# Designing a minibinder for a mitochondrial-like single-stranded DNA-binding protein

The target is a mitochondrial-like single-stranded DNA-binding protein. Its binding site combines a helical stretch near the amino terminus with a group of strands and their neighboring loops.

Target sequence: MALFKSSTLSSILRCTKNVKILRPASSTTTDQEPSRVEKSINSVQLLGRVGADPQKKGSEEHPIAVFSLATHTNYRYESGQFMQRTEWHRVICFKPGLRETILNYLKKGQRVHVTGRITYGEITGEDGKPKSTTAIAADDVIFFQSSPQ

Starting binder, 92 residues: SEQRRLIRRFLRELDEVAEKYSEVSLEEVVWGMNLYFGGEGEFESYAEARAAFEGLEDLELSEEDIRRVEREAKDFLEYIHAFLEYPRELRQ

A model of the two together, with the target as the first chain:
Amino acid sequence: MALFKSSTLSSILRCTKNVKILRPASSTTTDQEPSRVEKSINSVQLLGRVGADPQKKGSEEHPIAVFSLATHTNYRYESGQFMQRTEWHRVICFKPGLRETILNYLKKGQRVHVTGRITYGEITGEDGKPKSTTAIAADDVIFFQSSPQ
Amino acid sequence: SEQRRLIRRFLRELDEVAEKYSEVSLEEVVWGMNLYFGGEGEFESYAEARAAFEGLEDLELSEEDIRRVEREAKDFLEYIHAFLEYPRELRQ
Repeated sequence: MALFKSSTLSSILRCTKNVKILRPASSTTTDQEPSRVEKSINSVQLLGRVGADPQKKGSEEHPIAVFSLATHTNYRYESGQFMQRTEWHRVICFKPGLRETILNYLKKGQRVHVTGRITYGEITGEDGKPKSTTAIAADDVIFFQSSPQ
Repeated sequence: SEQRRLIRRFLRELDEVAEKYSEVSLEEVVWGMNLYFGGEGEFESYAEARAAFEGLEDLELSEEDIRRVEREAKDFLEYIHAFLEYPRELRQ
């Protein structure tokens, strides 16, 4: 049975945020509108296969794990032809425990379920110009074929 | 108390992260926090986030929850360093 981990700190922070925690009464001089901040959702779930053994990247002091994940979409053209489209997703793991698990145990070809969020960054391209990148910052990775521990 | 000392140490370390990465706006620190803690815990500013952490001092936490918070706080600090360094340290 897989136990779904719940973050204790995250749950508790939600409580302290909802309790009015010590903000001085604001002055009457503010131009601020009362903010009605719409909630947004940035949530990704991917189920696919690892394209190559994960790599350790980042600084020596603050490493990250990176791997690629393939997913497929099957569809039919108007001609009646069936096509399979493969999309590759870059997955980055910043969390230390998950990072170590990925680096030690995840291998090319394994089937995994990834939950996380889409993130965007910049890298320096071959011509020295900035190039946008997209990655999934992993919250959790579940191995479908678990290794004995 | 042990809980109060833990939270104050965490807050000091968090402030040090914000100072270490001062070339990065506090908005990026907040964004990294929101990425880690999820959308339902979204903070609009560093001050708001910091106040929420301060509020942990006032909660009645079991010893088990205190240990979990300590571990998760350490994991978060490791995470936020890696997150803030990632766009600045795109190296081979």

All structures and effects on binding described here are computed, and none has been tested by experiment. Each variant is made from the running best and compared with it, and only mutations that bring a predicted gain are carried forward.

## Variant 1: Y79T

Binder Tyr79, in helix 4, rests against target Phe94. What happens when a smaller threonine takes its place?

Prediction: The modelled interface improves greatly, and Y79T joins the running best. Thr79 still meets target Phe94, which binder Leu35 now reaches too, while binder Trp31 and Gly39 engage target Arg117. Some contacts elsewhere disappear, but removing the bulky ring may let helix 2 settle more favorably.

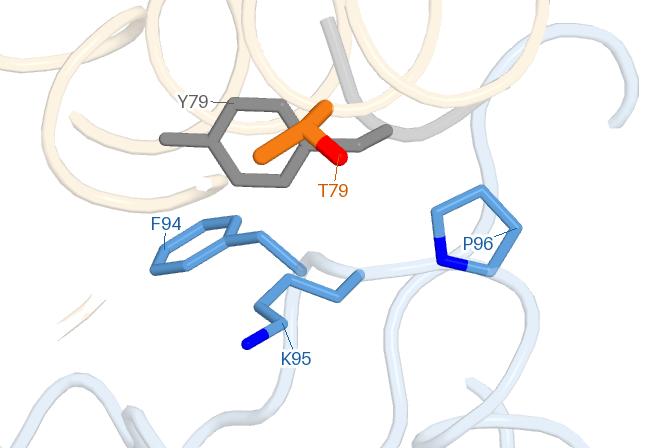
Y79T beside target Phe94, Lys95 and Pro96, with the old side chain gray, the new one orange and target residues blue. Only one of the repeated predictions is pictured each time, with dashes for its possible hydrogen bonds; the text follows the consensus of the predictions, so the two can differ.

## Variant 2: G41V

Binder Gly41 lies in a loop and grazes target Arg117. Does adding a valine side chain matter?

Prediction: There is little change. Val41 meets target Ser10 and Leu13, but binder Gly39 loses backbone hydrogen bonds to target Arg117 and Asp139. The new contacts may simply offset the lost ones.

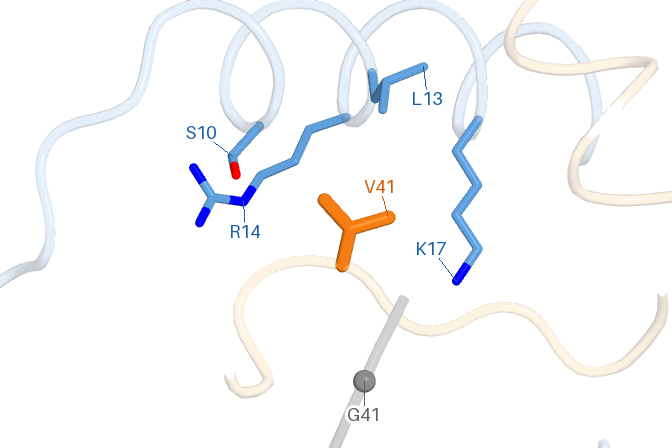
G41V near target Ser10 and Leu13, with the old binder laid onto the new pose.

## Variant 3: G55Q

In helix 3, binder Gly55 makes only faint contact with target Thr16. How does glutamine fare here?

Prediction: The result is a predicted loss. Gln55 only brushes target Thr16 and Ile21, and binder Ala52 loses its backbone hydrogen bond to Thr16. The longer side chain seems to disturb a close approach while adding little.

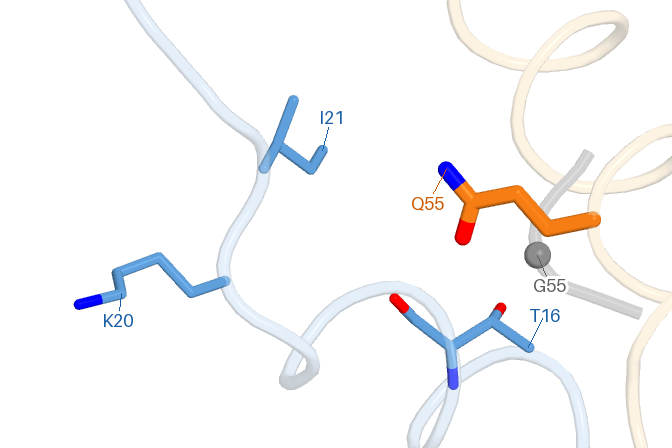
G55Q with target Thr16, Lys20 and Ile21.

## Variant 4: A82S

Binder Ala82, in helix 4, sits against target Phe94. What does serine's extra hydroxyl do?

Prediction: The modelled interface deteriorates. Ser82 retains that contact and hydrogen-bonds to the backbone of target Pro63, but links from binder Gly39 to target Arg117 and from binder Glu42 to target Arg14 vanish. The new bond may not repay the cost of placing a polar group beside an aromatic ring.

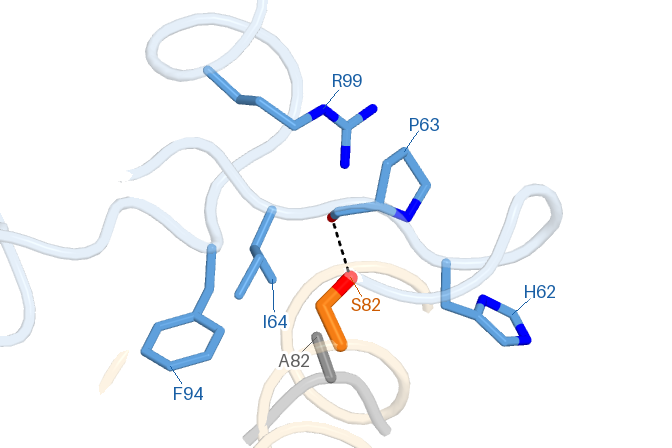
A82S among target His62, Pro63 and Phe94.

## Variant 5: D58Y

Binder Asp58, in helix 3, forms a salt bridge with target Arg23. What follows a switch to uncharged tyrosine?

Prediction: The modelled interface holds about level. Tyr58 finds no lasting partner on the target, which suggests that the salt bridge contributes little, as is common for charge pairs exposed to water.

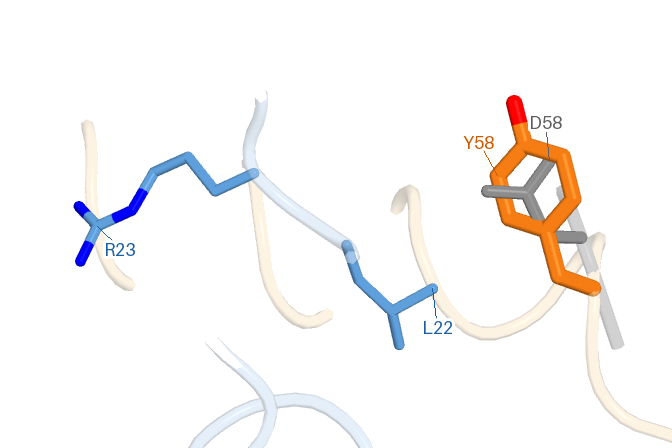
D58Y near target Leu22 and Arg23.

## Variant 6: E72D

From helix 4, binder Glu72 hydrogen-bonds to target Ser7 and the backbone of Thr8 and Leu9. Does shortening it to aspartate make a difference?

Prediction: Neither a gain nor a loss emerges. Asp72 gives up target Ser7 but preserves the backbone bonds. Acidic side chains suit the exposed amide groups at the start of a helix, and either length appears to serve.

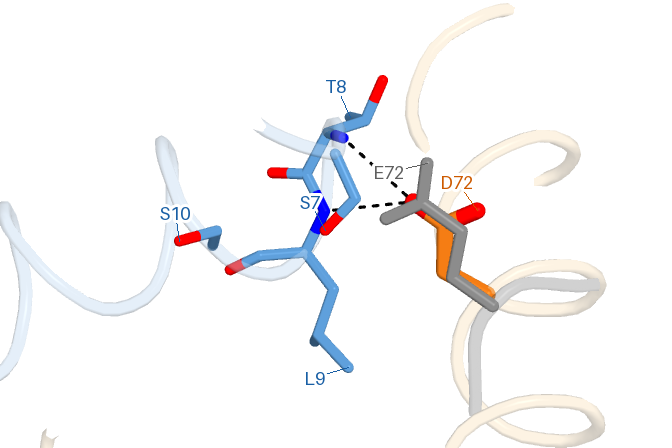
E72D beside target Ser7, Thr8 and Leu9.

## Variant 7: E27P and A82I

Binder Glu27, in helix 2, has no consistent target partner, while Ala82 lies against target Phe94. How do proline and isoleucine fare together?

Prediction: The predicted loss is large, and the binder can no longer be placed reliably on the target. Proline could disrupt helix 2, and isoleucine could crowd target Phe94, but their effects cannot be separated.

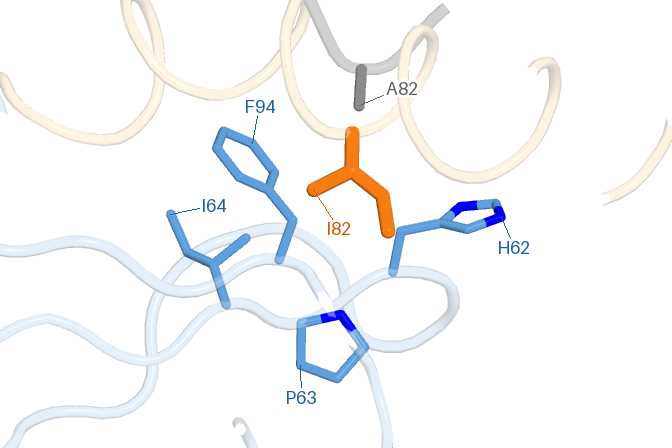
A82I with target His62, Ile64 and Phe94.

## Variant 8: E44K and R91D

Binder Glu44, in a loop, skims target Val37 and Lys39, and binder Arg91, in helix 4, skims target Glu122. What if both binder charges are reversed?

Prediction: The modelled interface deteriorates sharply, leaving no dependable bound arrangement. Repulsion from target Lys39 and Glu122 is plausible, though such light original contacts hardly explain the size of the effect, and neither mutation can be singled out.

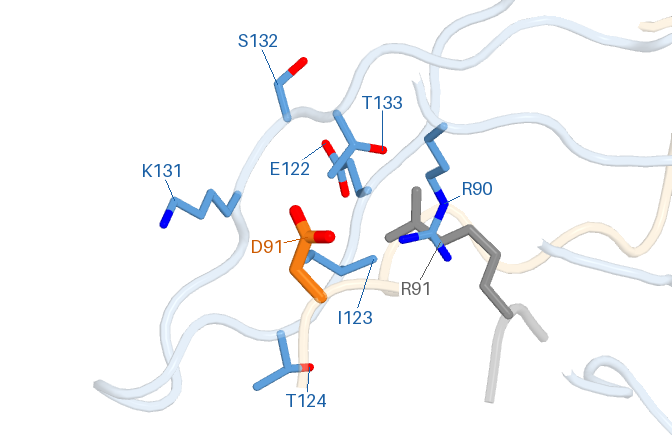
R91D near target Arg90 and Glu122, with the variant laid onto the earlier design's pose.

## Variant 9: Y86I

Binder Tyr86, in helix 4, spans target Ile64, Ile92 and Phe94. How does isoleucine compare on this hydrophobic patch?

Prediction: It brings a predicted loss. Ile86 reaches target Ile64 and Phe94 but misses Ile92, and binder Glu42 loses its salt bridge to target Arg14. The broader ring probably covers the patch better.

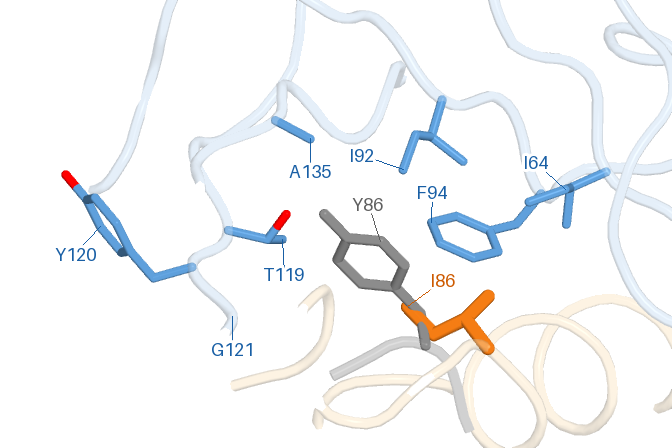
Y86I with target Ile64, Ile92 and Phe94.

## Variant 10: L35Q

In helix 2, binder Leu35 nestles against target Phe94, Arg117 and Ala137. What is the effect of a polar glutamine?

Prediction: The modelled interface deteriorates. Gln35 makes only glancing contacts, and binder Gly39 loses its backbone bonds to target Arg117 and Asp139. This spot appears to favor a nonpolar side chain, which can also lie along arginine's carbon chain.

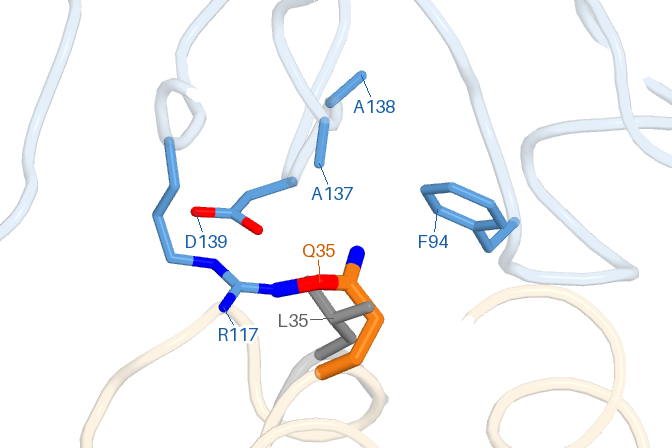
L35Q among target Phe94, Arg117 and Ala137.

## Variant 11: N34Y

Binder Asn34, also in helix 2, makes a backbone hydrogen bond with target Arg117. What does tyrosine do here?

Prediction: A large predicted loss follows. Tyr34 meets target Leu13 and the binder repositions, with its Trp31 and Leu35 parting from target Arg117, and Leu35 from target Phe94 as well. Accommodating the ring seems to pull helix 2 out of its seat.

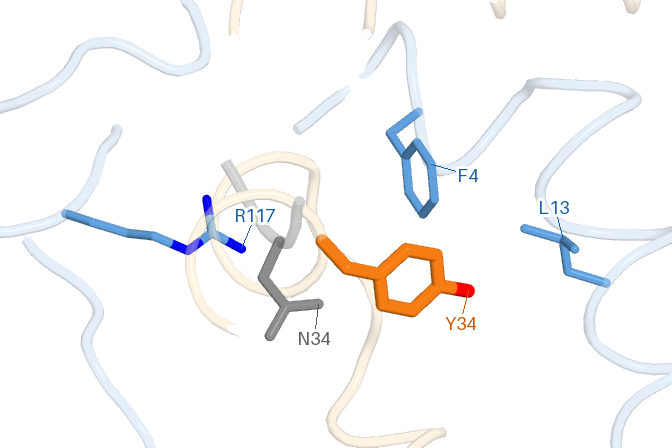
N34Y near target Phe4, Leu13 and Arg117.

## Variant 12: P87K

Binder Pro87, in helix 4, lightly contacts target Tyr120, Gly121 and Glu122. How does lysine compare?

Prediction: This is a predicted gain, and P87K enters the running best. Lys87 hydrogen-bonds to target Thr119 and the backbone of Tyr120, although some binder contacts with target Arg117 lapse. A flexible donor probably suits this strand, and removing proline may also ease the helix.

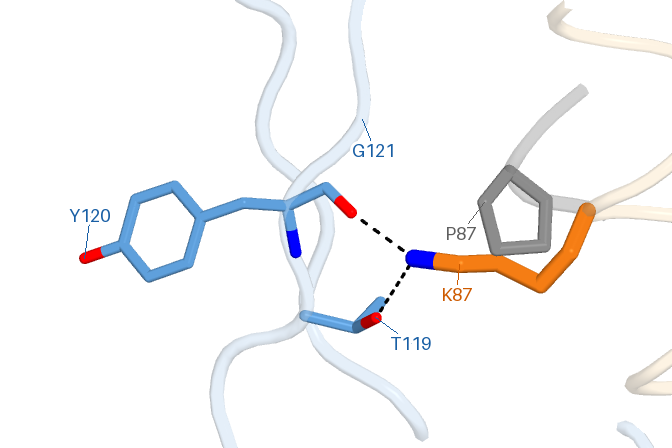
P87K beside target Thr119, Tyr120 and Gly121.

## Variant 13: W31E and A73F

Binder Trp31, in helix 2, covers target Arg117, Ile118, Thr119 and Ala137, while binder Ala73, in helix 4, just reaches target Leu9. What comes of glutamate at the first position and phenylalanine at the second?

Prediction: The modelled interface improves, and both mutations are kept. Glu31 hydrogen-bonds to target Thr119, Phe73 presses against target Leu9, and binder Leu35 regains target Arg117. The polar bond, the fuller hydrophobic packing or both could be responsible, since neither mutation is examined alone.

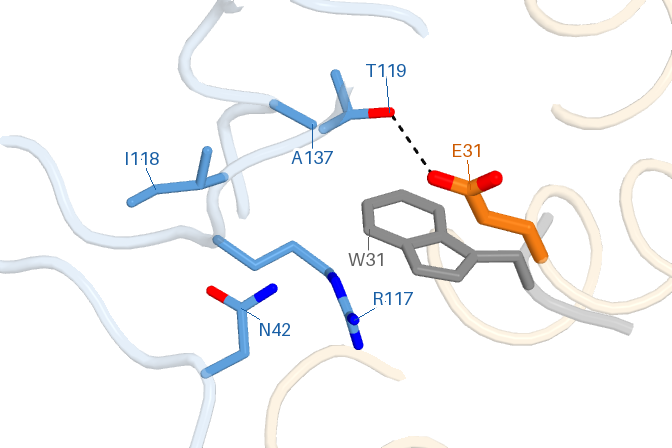
W31E with target Arg117, Thr119 and Ala137.

## Variant 14: Y21V

Binder Tyr21 sits in a loop, in marginal contact with target His62. Does a change to valine register?

Prediction: It registers as a predicted loss. Val21 has no persistent target contact, and binder Leu56 lets go of target Thr16. These small changes do not clearly explain the result, though the ring may help support the binder's own fold.

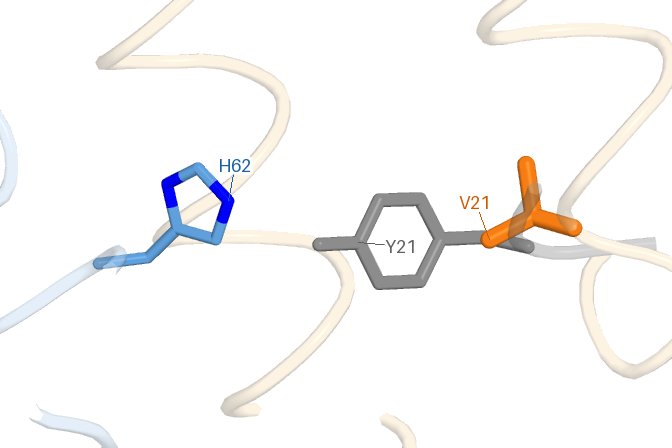
Y21V near target His62.

## Variant 15: L56N

Binder Leu56, in helix 3, lies across target Ile12, Leu13 and Thr16. What happens with a polar asparagine?

Prediction: The variant is roughly even with the running best. Asn56 retains only target Ile12, and binder Ala52 loses its backbone bond to target Thr16. The contacts leave this tolerance unexplained.

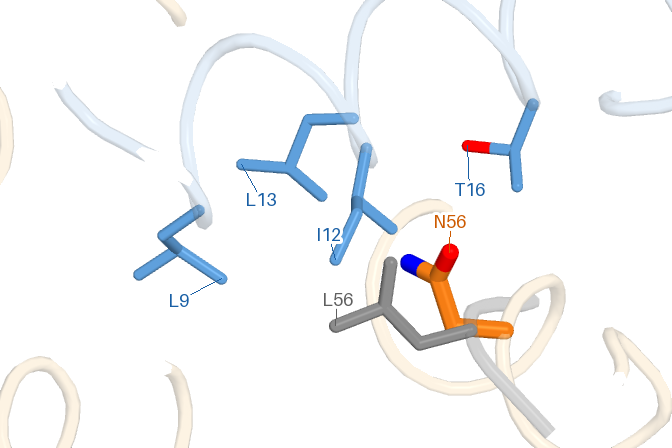
L56N beside target Ile12, Leu13 and Thr16.

## Variant 16: K87Q

In the running best, binder Lys87 hydrogen-bonds from helix 4 to the backbone of target Tyr120. How does neutral glutamine fare?

Prediction: The modelled interface is essentially unchanged, so lysine stays. Gln87 makes the same bond, suggesting that reach and hydrogen bonding matter more here than positive charge.

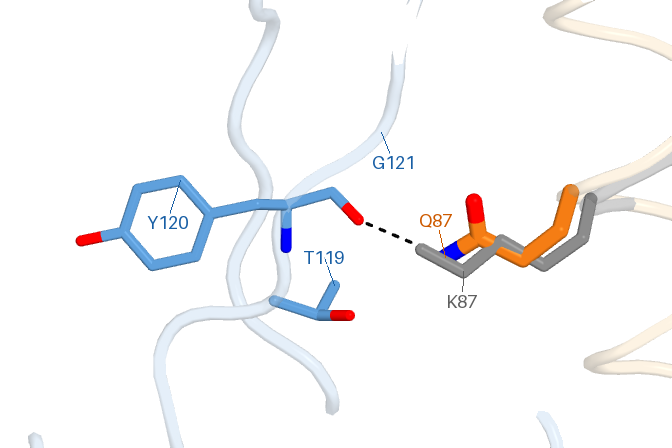
K87Q with target Thr119, Tyr120 and Gly121.

## The design with W31E, A73F, Y79T and P87K

The overall best is variant 13, which carries these four mutations and shows a large predicted gain over the start, with a confidently modelled interface.

Final sequence: SEQRRLIRRFLRELDEVAEKYSEVSLEEVVEGMNLYFGGEGEFESYAEARAAFEGLEDLELSEEDIRRVEREFKDFLETIHAFLEYKRELRQ

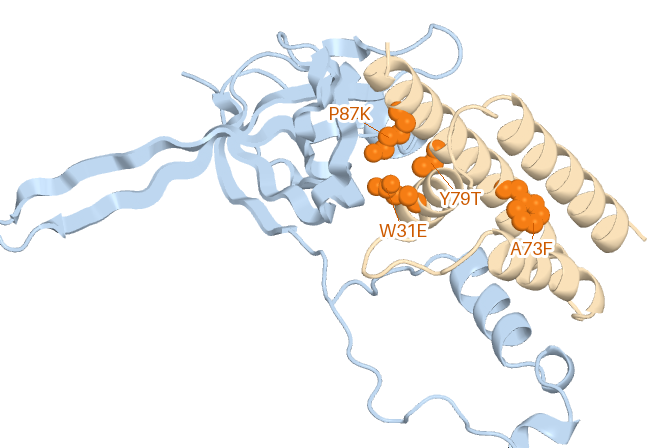
The whole final complex, with the target pale blue, the binder pale orange and side chains that differ from the start as orange spheres.

## What this target wants from a binder

The predictions favor a close, largely nonpolar fit around target Phe94. On the binder, that means compact Thr79 and Ala82, hydrophobic Leu35, and aromatic Phe83 and Tyr86, the last also reaching target Ile92. Along the strand bearing target Thr119 and Tyr120, they favor hydrogen-bonding partners: lysine or glutamine at binder position 87, and Glu31, whose benefit is seen only together with Phe73.

At the target's amino-terminal helix, binder Phe37, Phe53 and Phe73 surround target Leu9, while either acidic residue at binder position 72 meets the backbone. Binder positions 41, 56 and 58 tolerate the mutations tried.

The predictions disfavor tyrosine's bulk at binder positions 34 and 79, polar replacements at 35 and 82, glutamine at 55, and smaller branched residues at 21 and 86. They also argue against pairing E27P with A82I, or reversing the charges at 44 and 91 together.